# Mutating an antibody Fv against a HicB family antitoxin

The target is a HicB family antitoxin of a type II toxin-antitoxin system from Hyphomicrobiales.

Target sequence, possibly a single domain: MRHFLAILEDAGPNHAVGVWFPDVPGCFSAGDTFDEALVNAREALASHLALLRSEGAALPSPRTIEELKRDSEVAGELKDYIVAAVDYDEAAISEAAE

Starting Fv, with heavy chain (HC) and light chain (LC) each numbered sequentially: VH: QVQLQESGPGLVKPSETLSLTCTVSGGVLIHILLQWGWIRQPPGKGLEWIGSIGYGGRTNYNPSLKSRVTISVDTSKNQFSLKMNSMTAADTAVYYCARELTSIVSKKHGIVASWLDYWGQGTLVTVSS VL: QSALTQPPSVSGAPGQRVAISCTGSSANIGAGHLVHWYQQLPRTAPKLLIYGNKFRSSGVPDRFSGSQSGTSASLVITGLQPEDEADYFCQSYDLSDGRLVFGTGTKVTVL

The predicted pose of the binder on its target:
């Protein structure tokens, strides 16, 4: 089982909870609640990785939280927002990309 | 990497039908995250979305053009196409095909983010007698 | 058909900051639909610059940033460079216009 770290932003009662992946550029998701945002993020990650595979692109390699803390572009987000691990099934991504 | 290329005639007579094809290379045509769009730009003017076709063959069209537009997919050639009937001089423009990527924002409120991450180079279509 | 409103032009000297507004309505940006930005260099196709209000497309320098508030969005270019001279278009979603709606476009001139 592998995962990417995701960043979740709760922008208030009139906004969705936003989700993005520092290590998967272009993969963005959201939900009306944190729980919905995580469910949607799992689906978005799997679909996006399958699309990248189908394009012949190398899949991104997930970084650990310690590695992300050393990235100045990401470190502020880790401090200001909620971080979650979002799992993906590497075998299922390869099959879906066919 | 994904590339899109428009093809078709550059000159169309008034009242005739425009037929353009977009060839997609370096990627798949059918995917749940993808739609395939047509956008036009009259010379010196802004961008106007014509319509898109998505997973399962679902189409969405600009209401101002809907009565004249058909977008279709040919998966055997990895192509999608635009047909626009009853062309007039006002339809003279550069026509672009583009890939539309989507993300769910709110299932409850029906909000989906959609943006155009790859564009063709464009083809000028002139409507003239 | 409604469009998102942008200023027709803005200008700045190299190194300066310019901002481009994108004004919508309660039917599009105000309903929570996100804003995306495209750069169109002279005689070329548009290219994705910003998606999802604030995320830069691959290869876009960090001097480009986007934000959204209320019914409006903004694209900011800091450290303006000669190669930034282009037309810029915002885009959002509006079900009354059949889904995608573009802004009127802004020409950025580098003095």
């Amino acid at each position: 089982m592998r995962h990417f770290l995701a960043i979740l932003e709760d922008a208030g009662p009139n906004h969705a909870v936003g989700v993005w992946f520092p290590d998967v550029p272009g993969c963005f998701s959201a939900g009306d609640t944190f729980d919905e945002a995580l469910v949607n993020a799992r689906e978005a990650l799997a679909s996006h990785l399958a699309l990248l595979r189908s394009e012949g692109a190398a899949l991104p390699s997930p970084r650990t939280i310690e590695e992300l803390k050393r990235d100045s572009e990401v470190a502020g987000e880790l401090k200001d927002y909620i971080v979650a691990a979002v799992d993906y099934d590497e075998a299922a991504i390869s099959e879906a990309a066919e | 990497q994904v590339q899109l290329q428009e093809s078709g005639p550059g000159l169309v007579k008034p009242s005739e039908t425009l037929s353009l094809t977009c060839t997609v290379s370096g990627g798949v045509l059918i995917h749940i995250l993808l739609q395939w769009g047509w956008i036009r730009q009259p010379p010196g003017k802004g961008l106007e979305w014509i319509g898109s076709i998505g997973y399962g063959g679902r189409t969405n069209y600009n209401p101002s053009l809907k009565s004249r537009v058909t977008i279709s997919v040919d998966t055997s050639k990895n192509q999608f196409s635009l047909k626009m009937n009853s062309m007039t001089a006002a339809d003279t423009a550069v026509y672009y095909c583009a890939r539309e990527l989507t993300s769910i924002v709110s299932k409850k409120h029906g909000i989906v983010a959609s943006w155009l991450d790859y564009w063709g180079q464009g083809t000028l279509v002139t409507v003239s007698s | 058909q409604s469009a998102l409103t942008q200023p027709p032009s803005v200008s700045g000297a190299p190194g300066q900051r310019v901002a481009i507004s994108c004004t919508g309505s309660s039917a599009n940006i105000g309903a929570g639909h996100l804003v995306h930005w495209y750069q169109q260099l002279p005689r070329t196709a548009p290219k994705l610059l910003i998606y999802g209000n604030k995320f830069r497309s691959s290869g876009v320098p960090d001097r480009f940033s986007g934000s959204q508030s209320g019914t409006s969005a903004s694209l900011v270019i800091t450290g303006l460079q000669p190669e930034d001279e282009a037309d810029y278009f915002c885009q959002s979603y509006d079900l009354s216009d059949g889904r995608l709606v573009f802004g009127t476009g802004t020409k950025v001139t580098v003095l």

All structures and outcomes here are computed predictions, not laboratory measurements.

## Candidate 1

The mutation is HC alanine 113 to isoleucine, in CDR-H3, where the alanine makes no consistent contact with the target.

The candidate ranks better and becomes the parent. HC Ile113 reaches target Phe28, and HC Ile104 gains contacts with target Asn40, Glu43 and Ala44, although some contacts elsewhere disappear. The larger hydrophobic side chain probably fills space beside the aromatic ring.

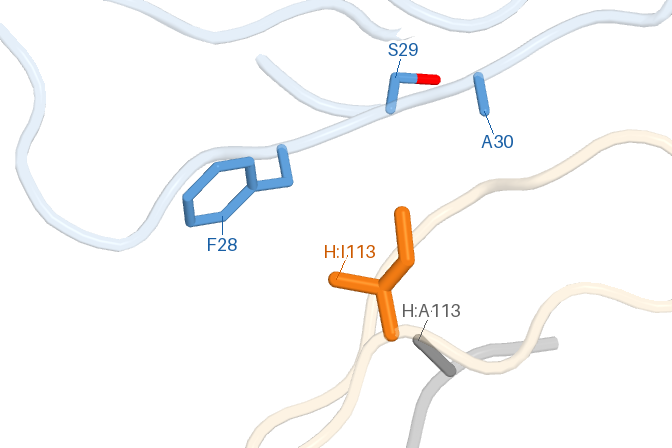
HC alanine 113 (gray) to isoleucine (orange), with target Phe28, Ser29 and Ala30 in blue. Here and below, any dashes link polar atoms that lie close in one sampled model; the text counts only contacts that most of the models share.

## Candidate 2

Also in CDR-H3, HC serine 106 to asparagine replaces a residue that lies against target Gly31 and hydrogen-bonds to target Asp32.

This ranks worse than the parent. Asparagine keeps both interactions, so the contacts do not explain the decline.

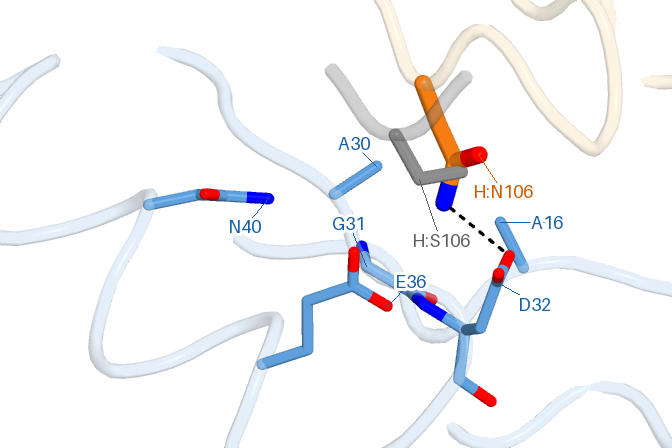
HC serine 106 to asparagine, near target Gly31 and Asp32.

## Candidate 3

HC serine 103 to isoleucine alters a CDR-H3 residue that touches target Phe28 and hydrogen-bonds to its backbone.

The mutation is predicted to be damaging. Isoleucine still touches Phe28, but the hydrogen bond goes, as do the contacts HC Ile104 gained in candidate 1. The exposed backbone of this target strand probably needs a polar partner, which a hydrocarbon side chain cannot supply.

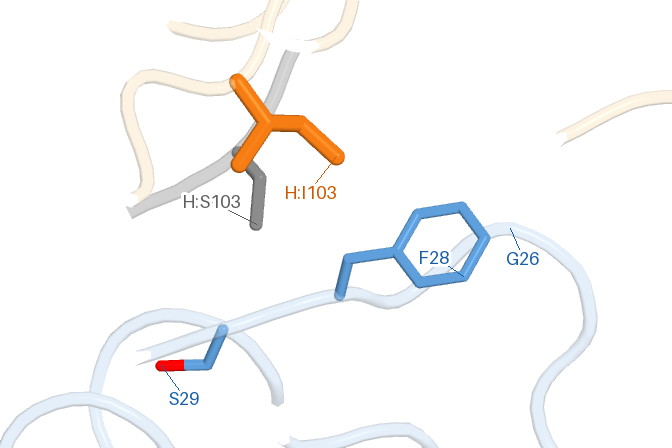
HC serine 103 to isoleucine, beside target Gly26, Phe28 and Ser29.

## Candidate 4

In CDR-H1, HC leucine 34 to methionine changes a residue resting against Leu51 on a target helix.

The result ranks far worse. Methionine still meets Leu51, and LC Leu34 gains a contact with target Phe28, so no lost contact accounts for the drop. Leucine's branched shape may fit here better than a flexible chain.

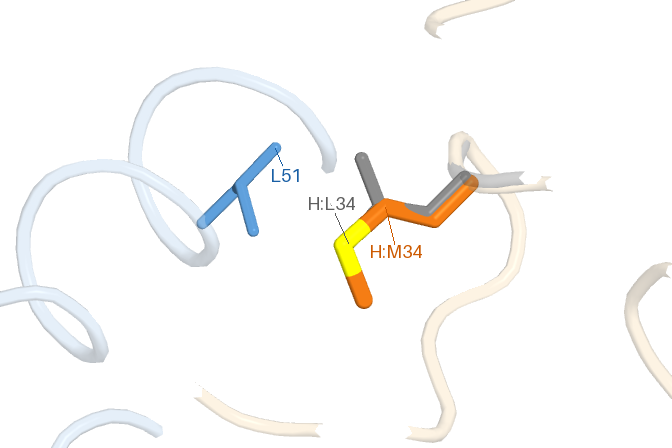
HC leucine 34 to methionine, with target Leu51.

## Candidate 5

Next is HC histidine 31 to lysine, in CDR-H1. The histidine touches target Ser47 and Leu51 and hydrogen-bonds to the Ser47 backbone.

It ranks worse. Lysine leaves the helix and bonds to the backbone of Ala96 and Ala97 near the target's C-terminus, while HC His109 loses its hydrogen bond to target Asp32. A chain end is often mobile and is probably a poor substitute for the helix.

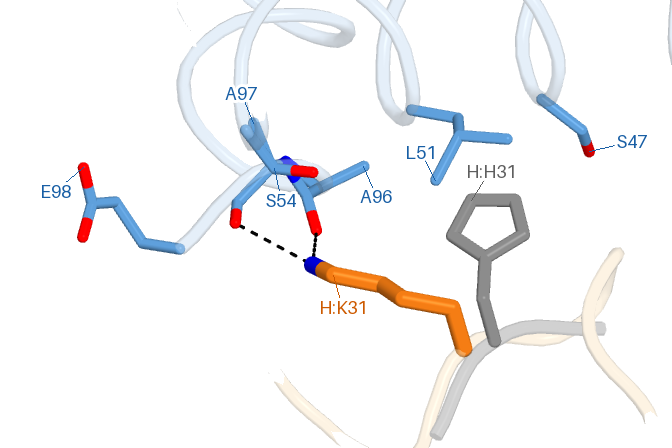
HC histidine 31 to lysine, with target Ser47, Leu51, Ala96 and Ala97.

## Candidate 6

HC arginine 99 to histidine acts on a CDR-H3 residue that forms a salt bridge with target Glu55.

The prediction is that this is damaging. Histidine makes a hydrogen bond to Glu55 in place of the salt bridge, and HC Val2 loses contact with that glutamate. Being shorter and mostly neutral, histidine likely complements the carboxylate less well.

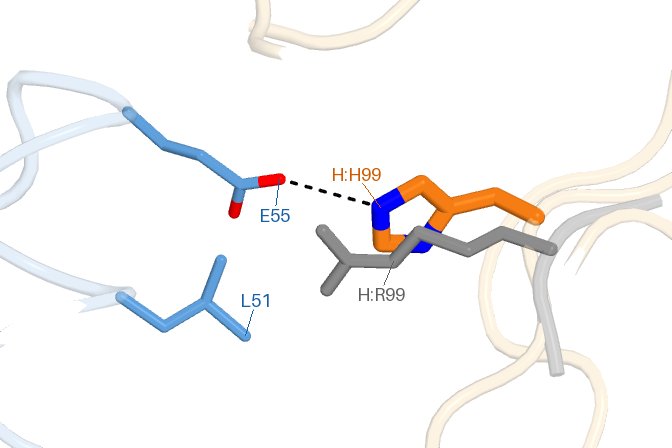
HC arginine 99 to histidine, near target Leu51 and Glu55.

## Candidate 7

The same salt-bridging partner of target Glu55 now changes by HC arginine 99 to tyrosine.

The candidate ranks far worse, and the complex is too uncertain for its contacts to be read. Plausibly, tyrosine's hydroxyl cannot stand in for a positive charge, and its rigid ring is hard to accommodate.

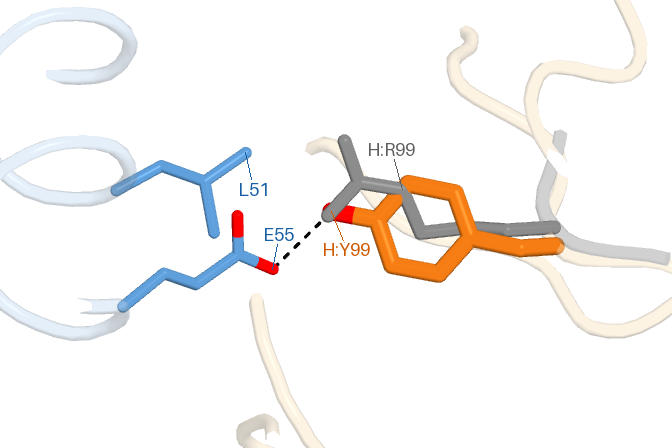
HC arginine 99 to tyrosine, near target Leu51 and Glu55.

## Candidate 8

HC arginine 99 to phenylalanine is combined with LC arginine 56 to lysine, in CDR-L2. In the parent, these arginines form salt bridges with target Glu55 and Glu73, respectively.

Together they are predicted to be severely damaging, and no reliable arrangement of the complex emerges. Losing the charge at HC 99 is a reasonable suspect given candidates 6 and 7, but the lysine's effect cannot be separated out.

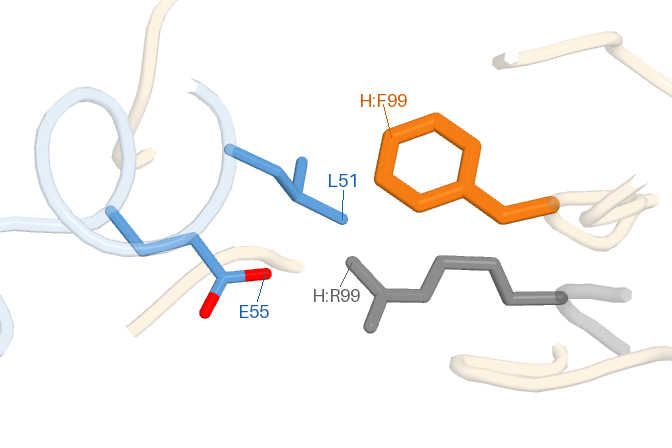
HC arginine 99 to phenylalanine, near target Leu51 and Glu55.

## Candidate 9

LC glycine 52 to arginine changes a CDR-L2 residue that only grazes target Phe28.

This ranks far below the parent, with the placement of the Fv left uncertain. There may be no room for a long, charged side chain beside the aromatic ring, or the loop may need a backbone conformation that favors glycine.

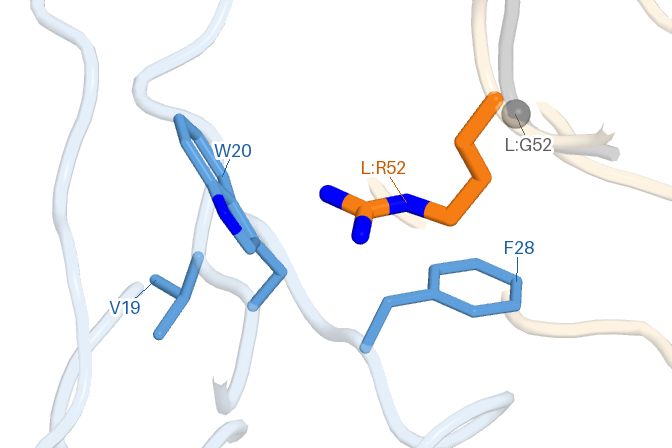
LC glycine 52 to arginine, near target Val19, Trp20 and Phe28.

## Candidate 10

HC serine 103 to glutamine comes with LC lysine 54 to arginine, in CDR-L2. The serine touches target Phe28 and bonds to its backbone, while the lysine forms a salt bridge with target Glu77.

The pair is predicted to be advantageous, and both mutations pass into the new parent. HC Gln103 keeps the serine's interactions and also hydrogen-bonds to the backbone of target Gly26, while LC Arg54 preserves the salt bridge. HC Val105 gains contacts with target Phe28 and Ser29, as HC Ile104 loses target Asn40 and Glu43. The longer reach of glutamine's amide may help, but neither mutation is tested alone.

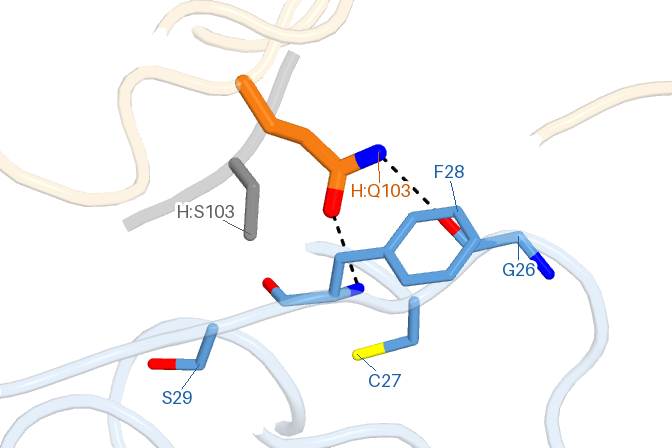
HC serine 103 to glutamine, along target Gly26, Cys27, Phe28 and Ser29.

## Candidate 11

Back in CDR-H1, HC isoleucine 32 to glutamate replaces a residue in marginal contact with target Ser47.

The candidate ranks better and takes over as the parent. HC Glu32 hydrogen-bonds to Ser47. A carboxylate probably suits this polar spot on the helix because it can accept a hydrogen bond, which the isoleucine side chain cannot.

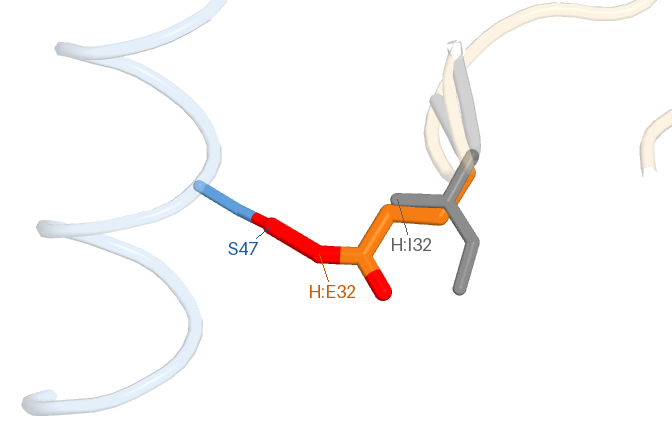
HC isoleucine 32 to glutamate, with target Ser47.

## Candidate 12

HC leucine 34 to glycine removes the side chain that sits against target Leu51.

A large fall in rank follows, and the modelled interface is no longer dependable. Glycine offers no hydrophobic side chain and may loosen CDR-H1. Since methionine also fares badly, the position seems to need leucine's shape as well as its hydrophobicity.

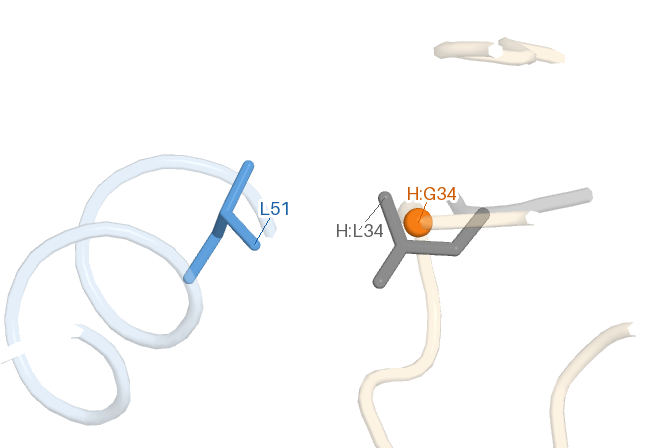
HC leucine 34 to glycine, with target Leu51.

## Candidate 13

CDR-H3 receives both HC isoleucine 113 to alanine and HC tryptophan 115 to lysine. The isoleucine touches target Phe28, and the tryptophan lies against target Gly26 and Phe28.

The combination ranks far worse. HC Ala113 still touches Phe28, but HC Lys115 makes only a hydrogen bond to the Gly26 backbone. HC Gln103 loses its own bond to Gly26, and HC Leu33 loses target His48 and Leu51. New contacts elsewhere do not compensate. Reduced hydrophobic cover over Phe28 is a likely cause, though each mutation's share is unknown.

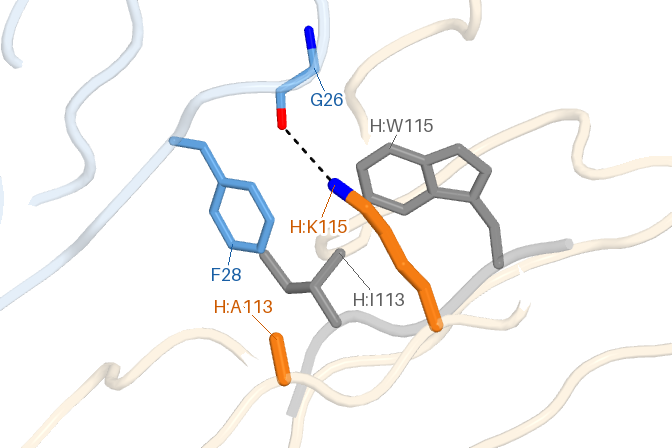
HC isoleucine 113 to alanine and HC tryptophan 115 to lysine, beside target Gly26 and Phe28.

## Candidate 14

HC serine 106 to asparagine returns in the current parent, where the serine only brushes target Asp32.

This time it is predicted to be tolerated, ranking about level, and the parent is retained. Asparagine makes glancing contact with target Ala16 and Asp32, while HC His109 loses its hydrogen bond to Asp32. The contrast with candidate 2 suggests that a mutation's effect depends on the surrounding design.

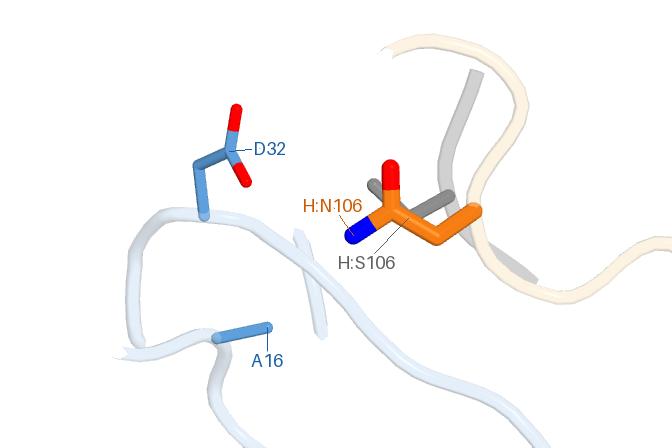
HC serine 106 to asparagine, near target Ala16 and Asp32.

## Candidate 15

HC arginine 99 to isoleucine puts a branched hydrocarbon where the parent has its salt bridge to target Glu55.

The mutation is predicted to be strongly damaging. Isoleucine has no lasting contact with the target, and HC Val2 again loses Glu55. Every replacement tried here lacks arginine's reach and dependable charge, which probably explains their shared direction.

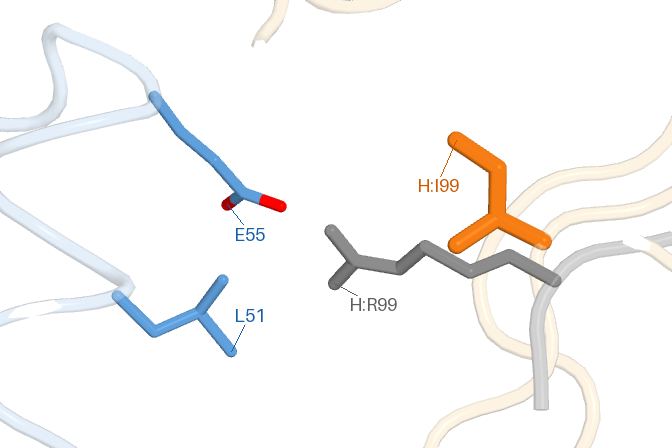
HC arginine 99 to isoleucine, near target Leu51 and Glu55.

## Candidate 16

HC serine 106 to asparagine is paired with LC leucine 34 to asparagine, in CDR-L1. The serine lightly touches target Asp32, and the leucine has no regular target partner.

The ranking is essentially unchanged, so neither mutation is kept. HC Asn106 hydrogen-bonds to Asp32, but HC Lys108 loses its salt bridge to that residue, so one interaction may simply offset the other. LC Asn34 makes no persistent contact.

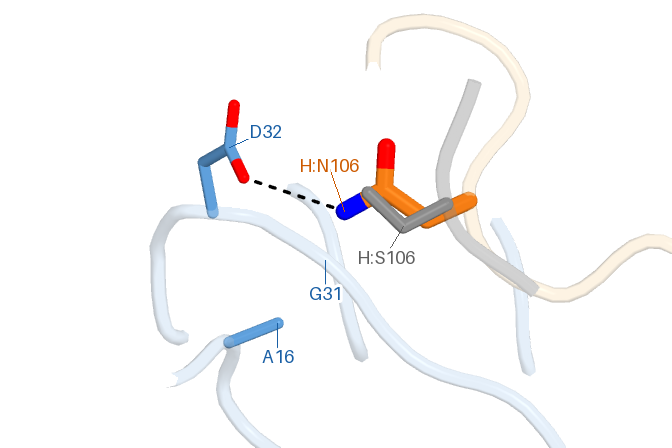
HC serine 106 to asparagine, near target Ala16, Gly31 and Asp32.

## Candidate 17

HC glutamine 103 to tyrosine replaces the residue that touches target Phe28 and bonds to the backbone of target Gly26 and Phe28.

The candidate ranks worse. Tyrosine keeps the Gly26 bond, lies along target Gly26, Cys27 and Phe28, and hydrogen-bonds to target His48. However, the Phe28 backbone bond is lost, as is the salt bridge from HC Lys108 to target Asp32. Isoleucine also forfeits that backbone bond, suggesting that it matters more than added contact area.

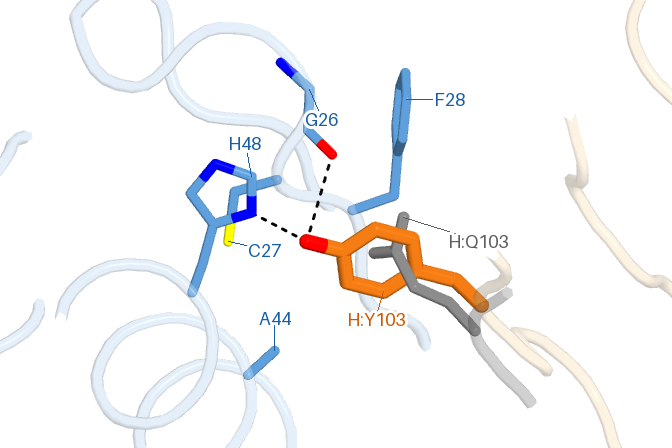
HC glutamine 103 to tyrosine, with target Gly26, Cys27, Phe28 and His48.

## The resulting design

Candidate 11 is the best overall, ranking far better than the starting Fv, with a confidently predicted interface. It carries HC isoleucine 32 to glutamate, HC serine 103 to glutamine, HC alanine 113 to isoleucine and LC lysine 54 to arginine.

Final sequence: VH: QVQLQESGPGLVKPSETLSLTCTVSGGVLIHELLQWGWIRQPPGKGLEWIGSIGYGGRTNYNPSLKSRVTISVDTSKNQFSLKMNSMTAADTAVYYCARELTQIVSKKHGIVISWLDYWGQGTLVTVSS VL: QSALTQPPSVSGAPGQRVAISCTGSSANIGAGHLVHWYQQLPRTAPKLLIYGNRFRSSGVPDRFSGSQSGTSASLVITGLQPEDEADYFCQSYDLSDGRLVFGTGTKVTVL

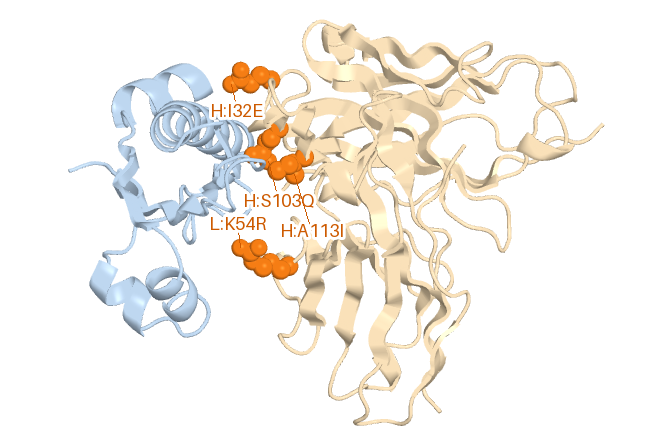
The whole final complex, with the target pale blue, the Fv pale orange and side chains that differ from the start as orange spheres.

## What the predictions favor against this target

Around target Phe28, the predictions favor hydrophobic and aromatic cover, supplied by HC Val105, Ile113 and Trp115 and by LC Tyr51 and Phe55, the last also touching target Trp20. The neighboring backbone calls for a polar side chain at HC 103 that bonds to Phe28, as serine and glutamine do.

On the target helix, Leu51 is best met by leucine at HC 34, alongside HC Leu33 and His31. Target Ser47 favors hydrogen-bonding partners, namely HC His31 and Glu32, and target Glu55 favors arginine at HC 99. Positive side chains also meet target Asp32, Glu73 and Glu77 through HC Lys108, LC Arg56 and LC Arg54, though their individual contributions are not isolated.

The predictions argue against uncharged replacements at HC 99, methionine or glycine at HC 34, lysine at HC 31, isoleucine or tyrosine at HC 103, arginine at LC 52, and stripping hydrophobic bulk from HC 113 and 115 together. Asparagine at HC 106 offers no predicted gain.